Student: The target is a Por secretion system C-terminal sorting domain-containing protein from Epilithonimonas hungarica: MGIVALMNIKNSIKVYPNPVSAGNQYTVNITWDGPALNQIYNLQVYNGNGGYVFGYQPTNGINYTTFSLQNQLPGIFIVNFTLNTGQVISKNILKW

The starting binder is a nanobody, numbered sequentially along its chain: QVQLQESGGGLVQAGGSLRLSCAASGNTSSLYMLGWYRQAPGKEREFVAGIYLSIIDYADSVKGRFTISRDNAKNTVYLQMNSLKPEDTAVYYCAATRVYSGRSYWGQGTQVTVSS

A model of the two together, with the target as the first chain:
């Protein structure tokens, strides 16, 4: 799919709160709707050392997931969304 | 490699102020300062204040008393600590991250002691 379609999908994916902090027990929520609905084959979360943190494979009709970064060091986490096309979209999570 | 160096810690009476500095040196390419954390004896390290790009945040326990700032040209972050309390006593660490790897870097820490 083209760059505009990929950007529309990326913009319809929400990761919140960002940053995550102790005030919400470092809980991350991810939602996807509109252009992203039923487009995500899986998502994988990695920490700053390349360590795998979390993964989720949505079934059709599912548009959210949640996980905690409580036991992770502060820094930038990368969420890779692999689309059904095989293309990858990335978003960052800042953890205090 | 990257080195972070904290300074400005010390002994102060309750109600007093201190200003901490943390400077990064070495390979600072793609390095972003994150801010300040602290660890009191027998406790786990906790977030104090953060600054990343345009985002600034504080732990609830320090809001209104502490102010974080940075000087990007010097790869330095500062923590102005006002209205200090005995419960602020801890070793204060600064942290930084490298964007593409996400790897975090930590200083050696500076002791802050607040006496009543």
């Amino acid at each position: 799919m083209g760059i505009v379609a990929l950007m529309n999908i990326k913009n319809s994916i929400k990761v919140y709160p960002n940053p995550v902090s102790a005030g919400n027990q470092y809980t991350v929520n991810i939602t996807w709707d509109g252009p992203a609905l039923n487009q995500i084959y899986n998502l994988q979360v990695y920490n700053g050392n390349g360590g795998y943190v979390f993964g989720y494979q949505p079934t059709n009709g599912i548009n959210y997931t949640t996980f905690s970064l409580q036991n992770q060091l502060p820094g930038i986490f990368i969420v890779n969304f692999t689309l059904n096309t095989g293309q990858v979209i990335s978003k960052n999570i800042l953890k205090w | 490699q990257v080195q972070l160096q904290e300074s400005g810690g010390g002994l102060v009476q309750a109600g007093g102020s201190l200003r901490l500095s943390c400077a990064a040196s070495g390979n600072t390419s793609s390095l972003y300062m994150l801010g300040w954390y602290r660890q009191a004896p027998g406790k786990e390290r906790e977030f104090v204040a953060g600054i990343y790009l345009s985002i600034i945040d504080y732990a609830d326990s320090v809001k209104g008393r502490f102010t974080i700032s940075r000087d990007n040209a010097k790869n330095t972050v500062y923590l102005q600590m006002n209205s200090l309390k005995p419960e602020d006593t801890a070793v204060y660490y600064c942290a930084a991250t490298r964007v593409y790897s996400g790897r975090s870097y930590w200083g050696q820490g500076t002791q802050v002691t607040v006496s009543s």

Where do they meet?

Tutor: All structures and binding outcomes here are computed, not measured. The site includes the target's loop residues Pro19, Gly48, Pro74 and Trp96, and its strand residues Ile76 and Leu94. The binder's framework covers Pro74 and Trp96, CDR2 reaches Pro19, Ile76, Leu94 and Trp96, and CDR3 hydrogen-bonds to the backbones of Gly48 and Pro74. Each round is compared with the parent, the best design so far.

Student: Is it correct to say that Leu34Ile outperforms the start?

Tutor: Correct, in the prediction, and it becomes the parent. This CDR1 residue only grazes the target's Trp96 either way, but the pose shifts. The binder's Met33 settles on the target's Gly75, Leu94 and Trp96, while framework Tyr37 lets go. The benefit seems indirect.

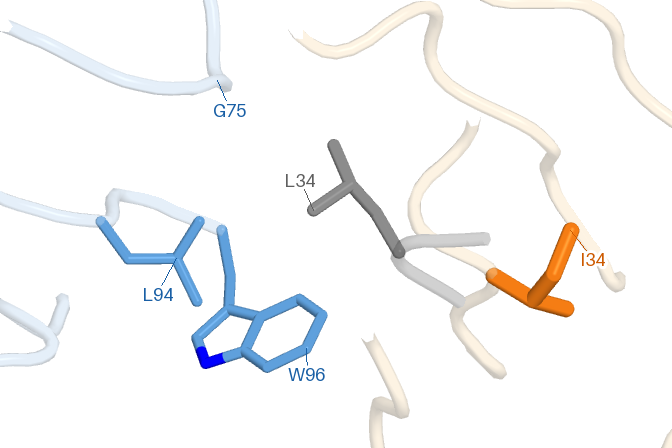
Leu34Ile beside target Gly75, Leu94 and Trp96, with the old side chain gray, the new one orange and the target blue. Each close-up shows one of several predicted models, with close polar atoms joined by dashes; the text goes by what most predictions agree on, which may be fewer bonds.

Student: Gain, loss or no change from Asp57Leu + Ser104Phe?

Tutor: A large predicted loss, with no reliable pose. In the parent, CDR2's Asp57 hydrogen-bonds to the target's Trp96, and CDR3's Ser104 brushes Pro74. Leucine's side chain cannot make that bond, though either substitution could be responsible.

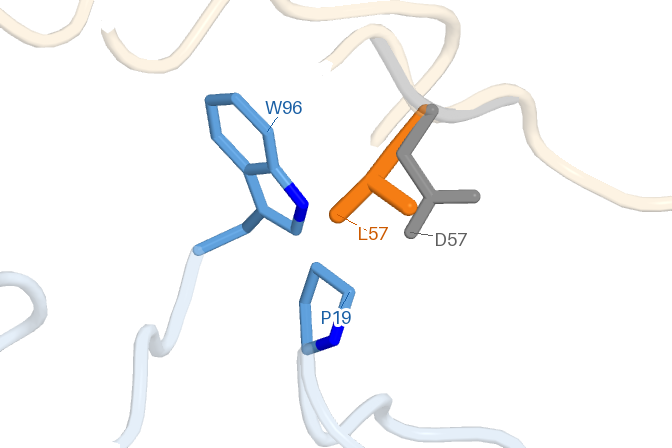
Asp57Leu laid onto the parent's pose, near target Pro19 and Trp96.

Student: Does Thr97Val weaken binding?

Tutor: Yes, it is predicted to. This CDR3 residue loses its hydroxyl and moves from the target's Pro74 to Gly75 and Ile76. The binder shifts, restoring its Tyr37 contacts and losing those of Met33, apparently a poor trade.

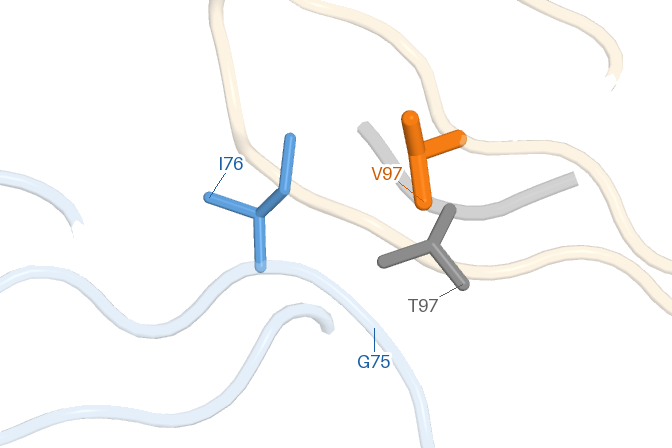
Thr97Val near target Gly75 and Ile76, with the parent laid onto the new pose.

Student: Is Thr97His an upgrade?

Tutor: Yes, a predicted upgrade, and it is carried forward. Histidine stays against the target's Pro74, where a polar ring may fit well. The binder's Ile34 gains a backbone hydrogen bond to the target's Trp96, Tyr52 regains that tryptophan, and Met33 reaches the target's Lys95. Hydrogen bonds from the binder's Asp57 and Tyr100 are lost.

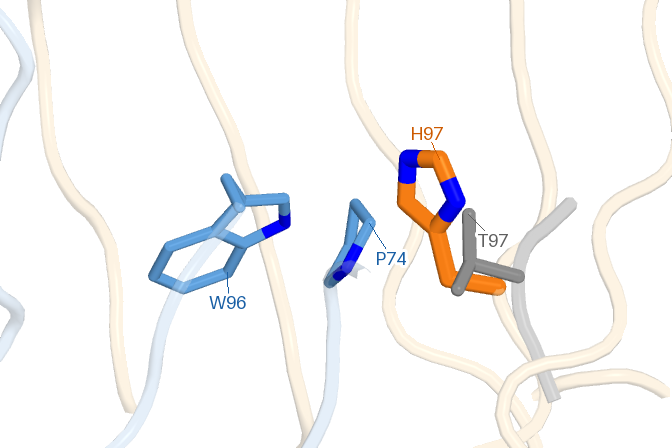
Thr97His beside target Pro74 and Trp96.

Student: Tell me plainly whether Val99Leu + Tyr100Arg helps or harms.

Tutor: It harms predicted binding. In CDR3, leucine keeps valine's packing and backbone hydrogen bond with the target's Ile76, but arginine leaves Ile76 for Gly48. Losing tyrosine's aromatic cover over a hydrophobic residue may be the cost.

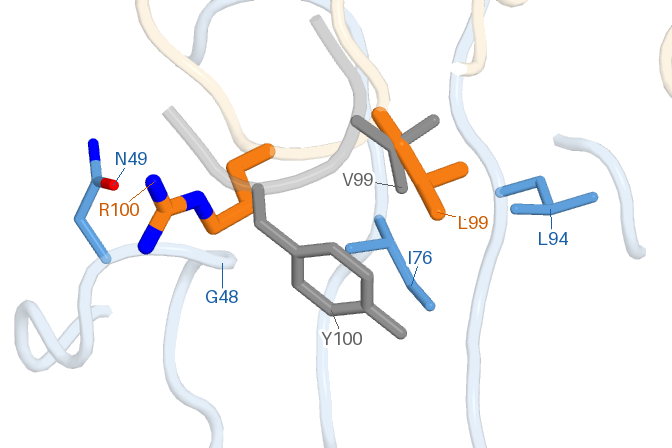
Val99Leu + Tyr100Arg near target Gly48, Asn49, Ile76 and Leu94.

Student: Would Gly102Val make binding worse or better?

Tutor: Neither, as modelled, so the parent stays. This CDR3 glycine skims the target's Asn49, Leu73 and Pro74. Valine rests on Gly48 instead, but the binder's Val99 and Ser101 lose backbone hydrogen bonds, perhaps cancelling the benefit.

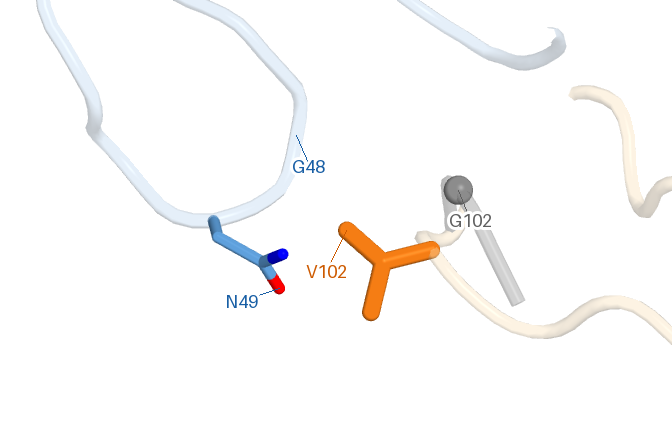
Gly102Val near target Gly48 and Asn49, with the parent laid onto the new pose.

Student: Is it correct that Tyr52Trp + Gly102Val outperforms the parent?

Tutor: Incorrect; it is predicted to fall far short. Tyrosine touches the target's Leu94 and Trp96, whereas tryptophan keeps only Leu94, and valine now meets Asn49. The binder's Ile34 and Ser101 lose backbone hydrogen bonds. Since Gly102Val alone is neutral, this points to tryptophan or the combination.

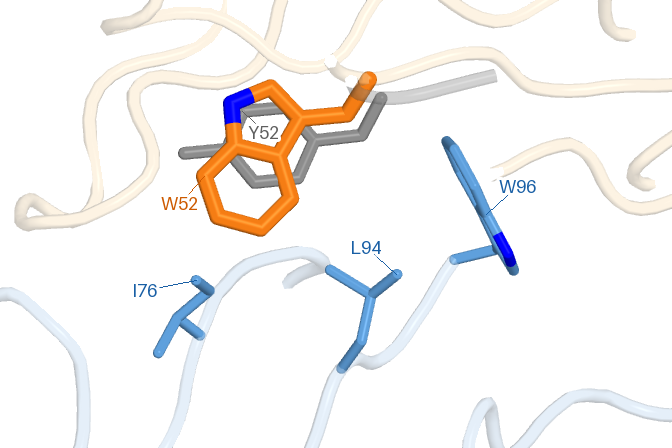
Tyr52Trp beside target Ile76, Leu94 and Trp96.

Student: Gain, loss or no change from Thr28Ile?

Tutor: No predicted change, and it is not kept. Neither residue at this CDR1 position makes lasting contact with the target.

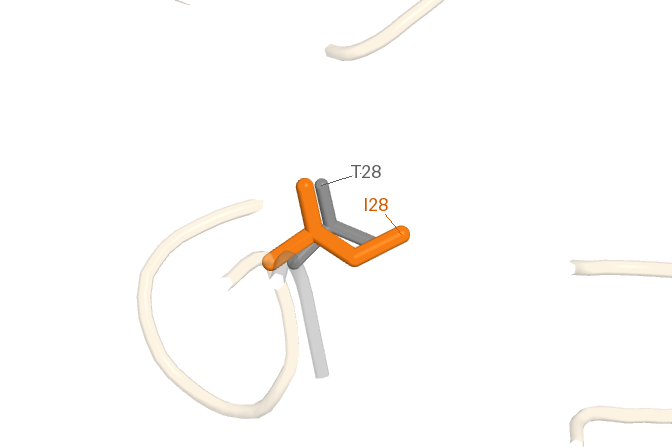
Thr28Ile, with no target residue close enough to draw.

Student: Does Gly50Met weaken binding?

Tutor: Yes, severely in the prediction, leaving no trustworthy pose. This CDR2 glycine just reaches the target's Trp96, so a long side chain may crowd that ring.

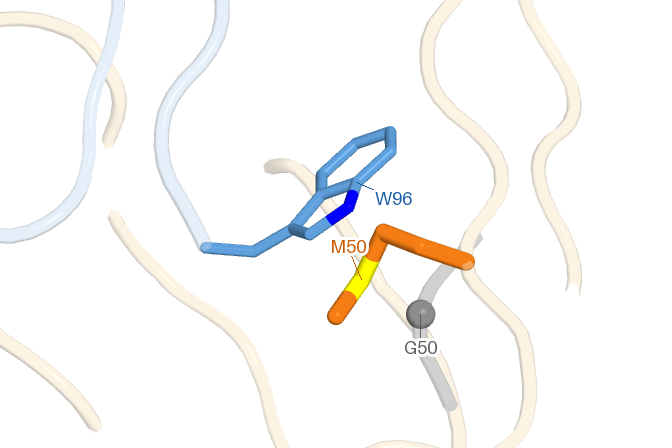
Gly50Met beside target Trp96.

Student: Is Met33Ile + His97Thr an upgrade?

Tutor: No, a steep predicted downgrade. Methionine spans the target's Gly75, Leu94, Lys95 and Trp96, while the shorter, branched isoleucine holds none of them. Position 97 moves from the target's Pro74 to Ile76, the pose shifts, and the backbone bond to Trp96 disappears. The two substitutions' shares cannot be separated.

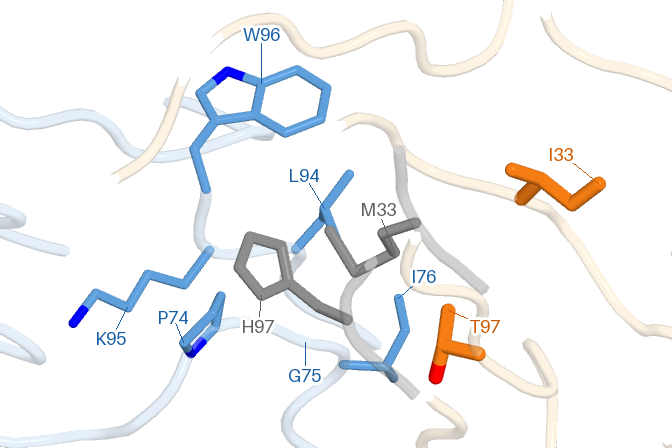
Met33Ile + His97Thr near target Pro74, Gly75, Ile76, Leu94, Lys95 and Trp96.

Student: Plainly, does Gly50Phe help or harm?

Tutor: It greatly harms predicted binding. As with methionine, no dependable pose emerges, again suggesting little room beside the target's Trp96.

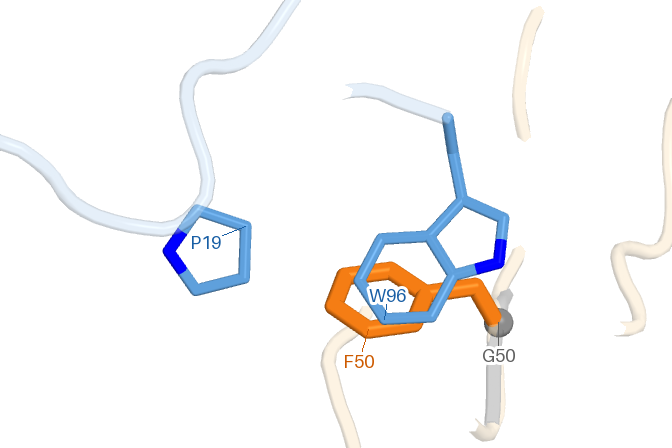
Gly50Phe laid onto the parent's pose, near target Pro19 and Trp96.

Student: Would His97Met + Gly102His make binding worse or better?

Tutor: Far worse, as computed. The pair removes the ring against the target's Pro74 and adds bulk near its Asn49 and Leu73. Without a credible pose, the contacts cannot tell us which matters more.

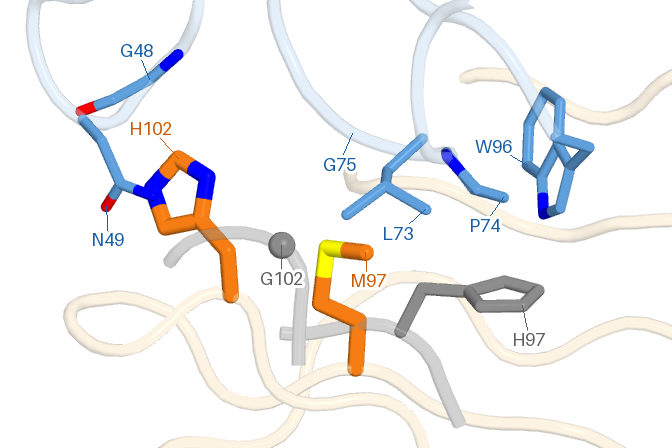
His97Met + Gly102His laid onto the parent's pose, near target Asn49, Leu73 and Pro74.

Student: Is it correct that Ile34Leu + Tyr52Trp outperforms the parent?

Tutor: Correct, by prediction, and both are carried forward. The restored leucine keeps the backbone bond to the target's Trp96, and tryptophan covers Leu94 and Trp96 as tyrosine does. The hydrogen bond to the target's Asn49 passes from the binder's Ser101 to Tyr100. A broader ring may cover this hydrophobic patch better, but neither substitution is isolated.

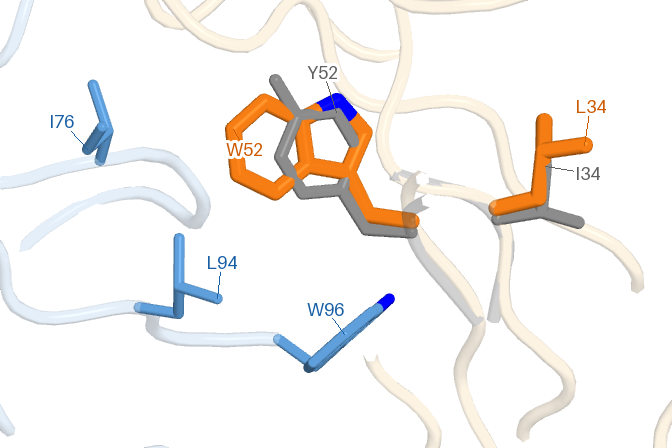
Ile34Leu + Tyr52Trp near target Ile76, Leu94 and Trp96.

Student: Gain, loss or no change from Val99Leu alone?

Tutor: No predicted change, so valine stays. Both residues lie against the target's Ile76 and bond to its backbone. That makes arginine the likelier culprit in Val99Leu + Tyr100Arg, although the parent differs.

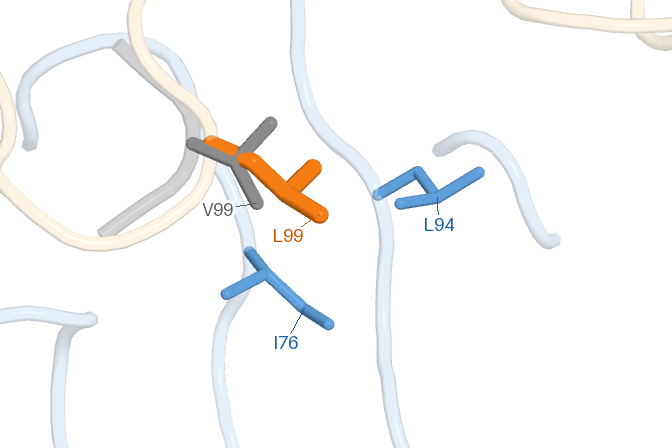
Val99Leu beside target Ile76 and Leu94.

Student: Does Met33Leu + Val99Leu weaken binding?

Tutor: No, predicted binding looks unaffected, and the parent stays. The binder's Leu33 loses the target's Leu94 but keeps Gly75 and Trp96, while position 99 still holds Ile76. Leucine branches farther from the backbone than isoleucine, which may help it stand in for methionine.

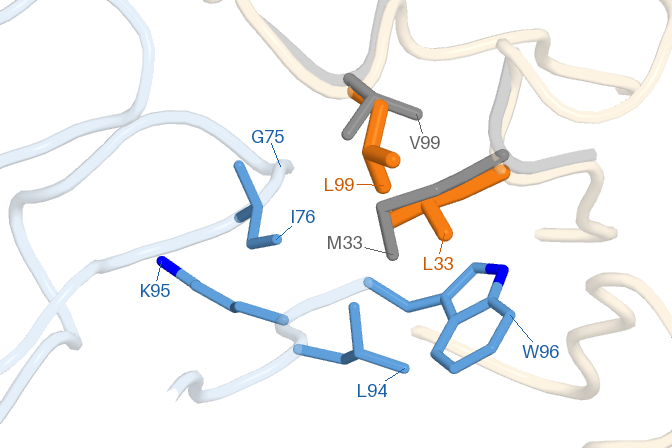
Met33Leu + Val99Leu near target Gly75, Ile76, Leu94 and Trp96.

Student: Is Gly102Val an upgrade on this parent?

Tutor: No, a large predicted downgrade. Glycine lightly touches the target's Leu73 and Pro74, and valine yields no convincing pose. The same substitution is neutral when the binder has Ile34 and Tyr52, so tolerance here seems to depend on the rest of the interface.

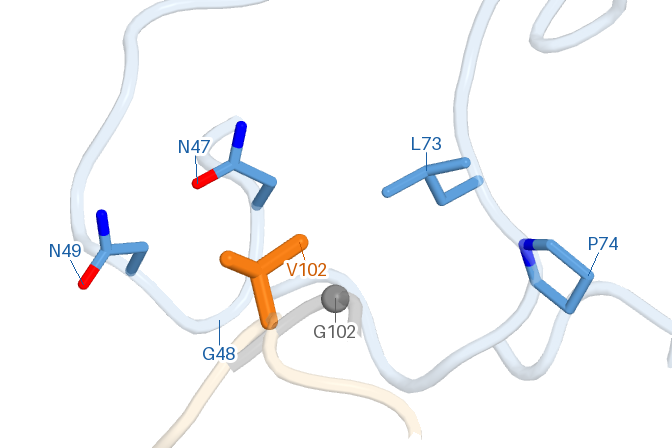
Gly102Val near target Gly48, Asn49, Leu73 and Pro74.

Student: Tell me plainly whether Val99Leu + Gly102Val helps or harms.

Tutor: It harms predicted binding badly. The parent's hold on the target's Ile76 gives way to an uncertain pose. The single substitutions point to Gly102Val, which leucine fails to rescue.

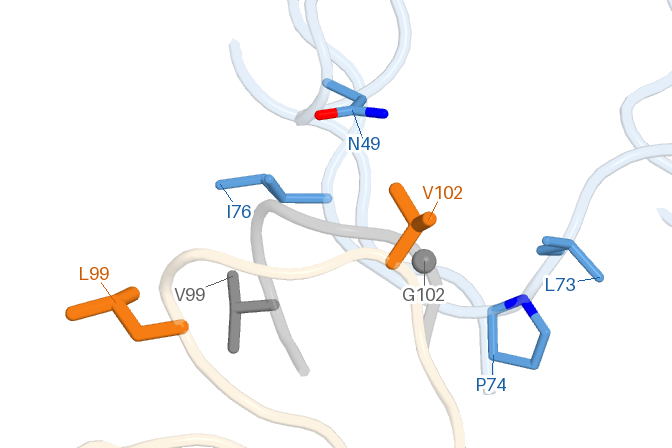
Val99Leu + Gly102Val laid onto the parent's pose, near target Asn49, Leu73, Pro74 and Ile76.

Student: Which design comes out best?

Tutor: The one that differs from the start by Tyr52Trp + Thr97His: QVQLQESGGGLVQAGGSLRLSCAASGNTSSLYMLGWYRQAPGKEREFVAGIWLSIIDYADSVKGRFTISRDNAKNTVYLQMNSLKPEDTAVYYCAAHRVYSGRSYWGQGTQVTVSS

It is predicted to bind far better than the start, with moderate confidence in its interface.

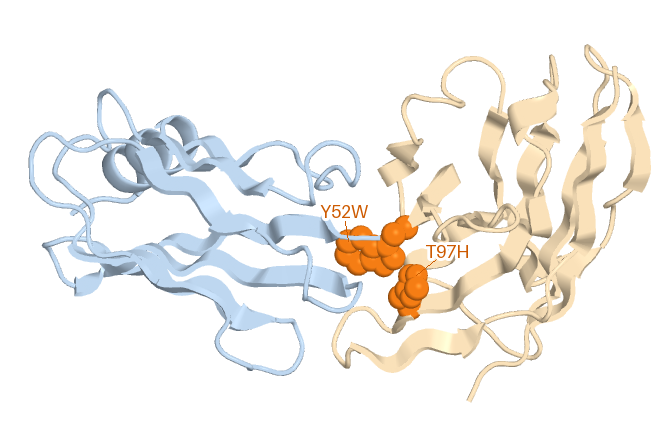
The final complex, with the target pale blue, the binder pale orange, and the binder's Trp52 and His97 side chains as orange spheres.

Student: What does this target want from a binder?

Tutor: The predictions favor mostly hydrophobic cover around the target's Leu94 and Trp96, supplied by methionine or leucine at binder position 33, Phe47, Trp52 and Ile55, with Asp57 alongside and a backbone hydrogen bond from Leu34. Trp52's advantage appears only together with Leu34.

In CDR3, they favor His97 against the target's Pro74, valine or leucine at 99 pairing with the backbone of the target's Ile76, and Tyr100 covering that residue while bonding to the target's Asn49.

They favor keeping glycine at binder positions 50 and 102, where added bulk is at best neutral and usually very costly. They also disfavor valine at 97 and, less certainly because these appear only in pairs, Ile33, Leu57, Met97, Arg100 and Phe104 in the binder.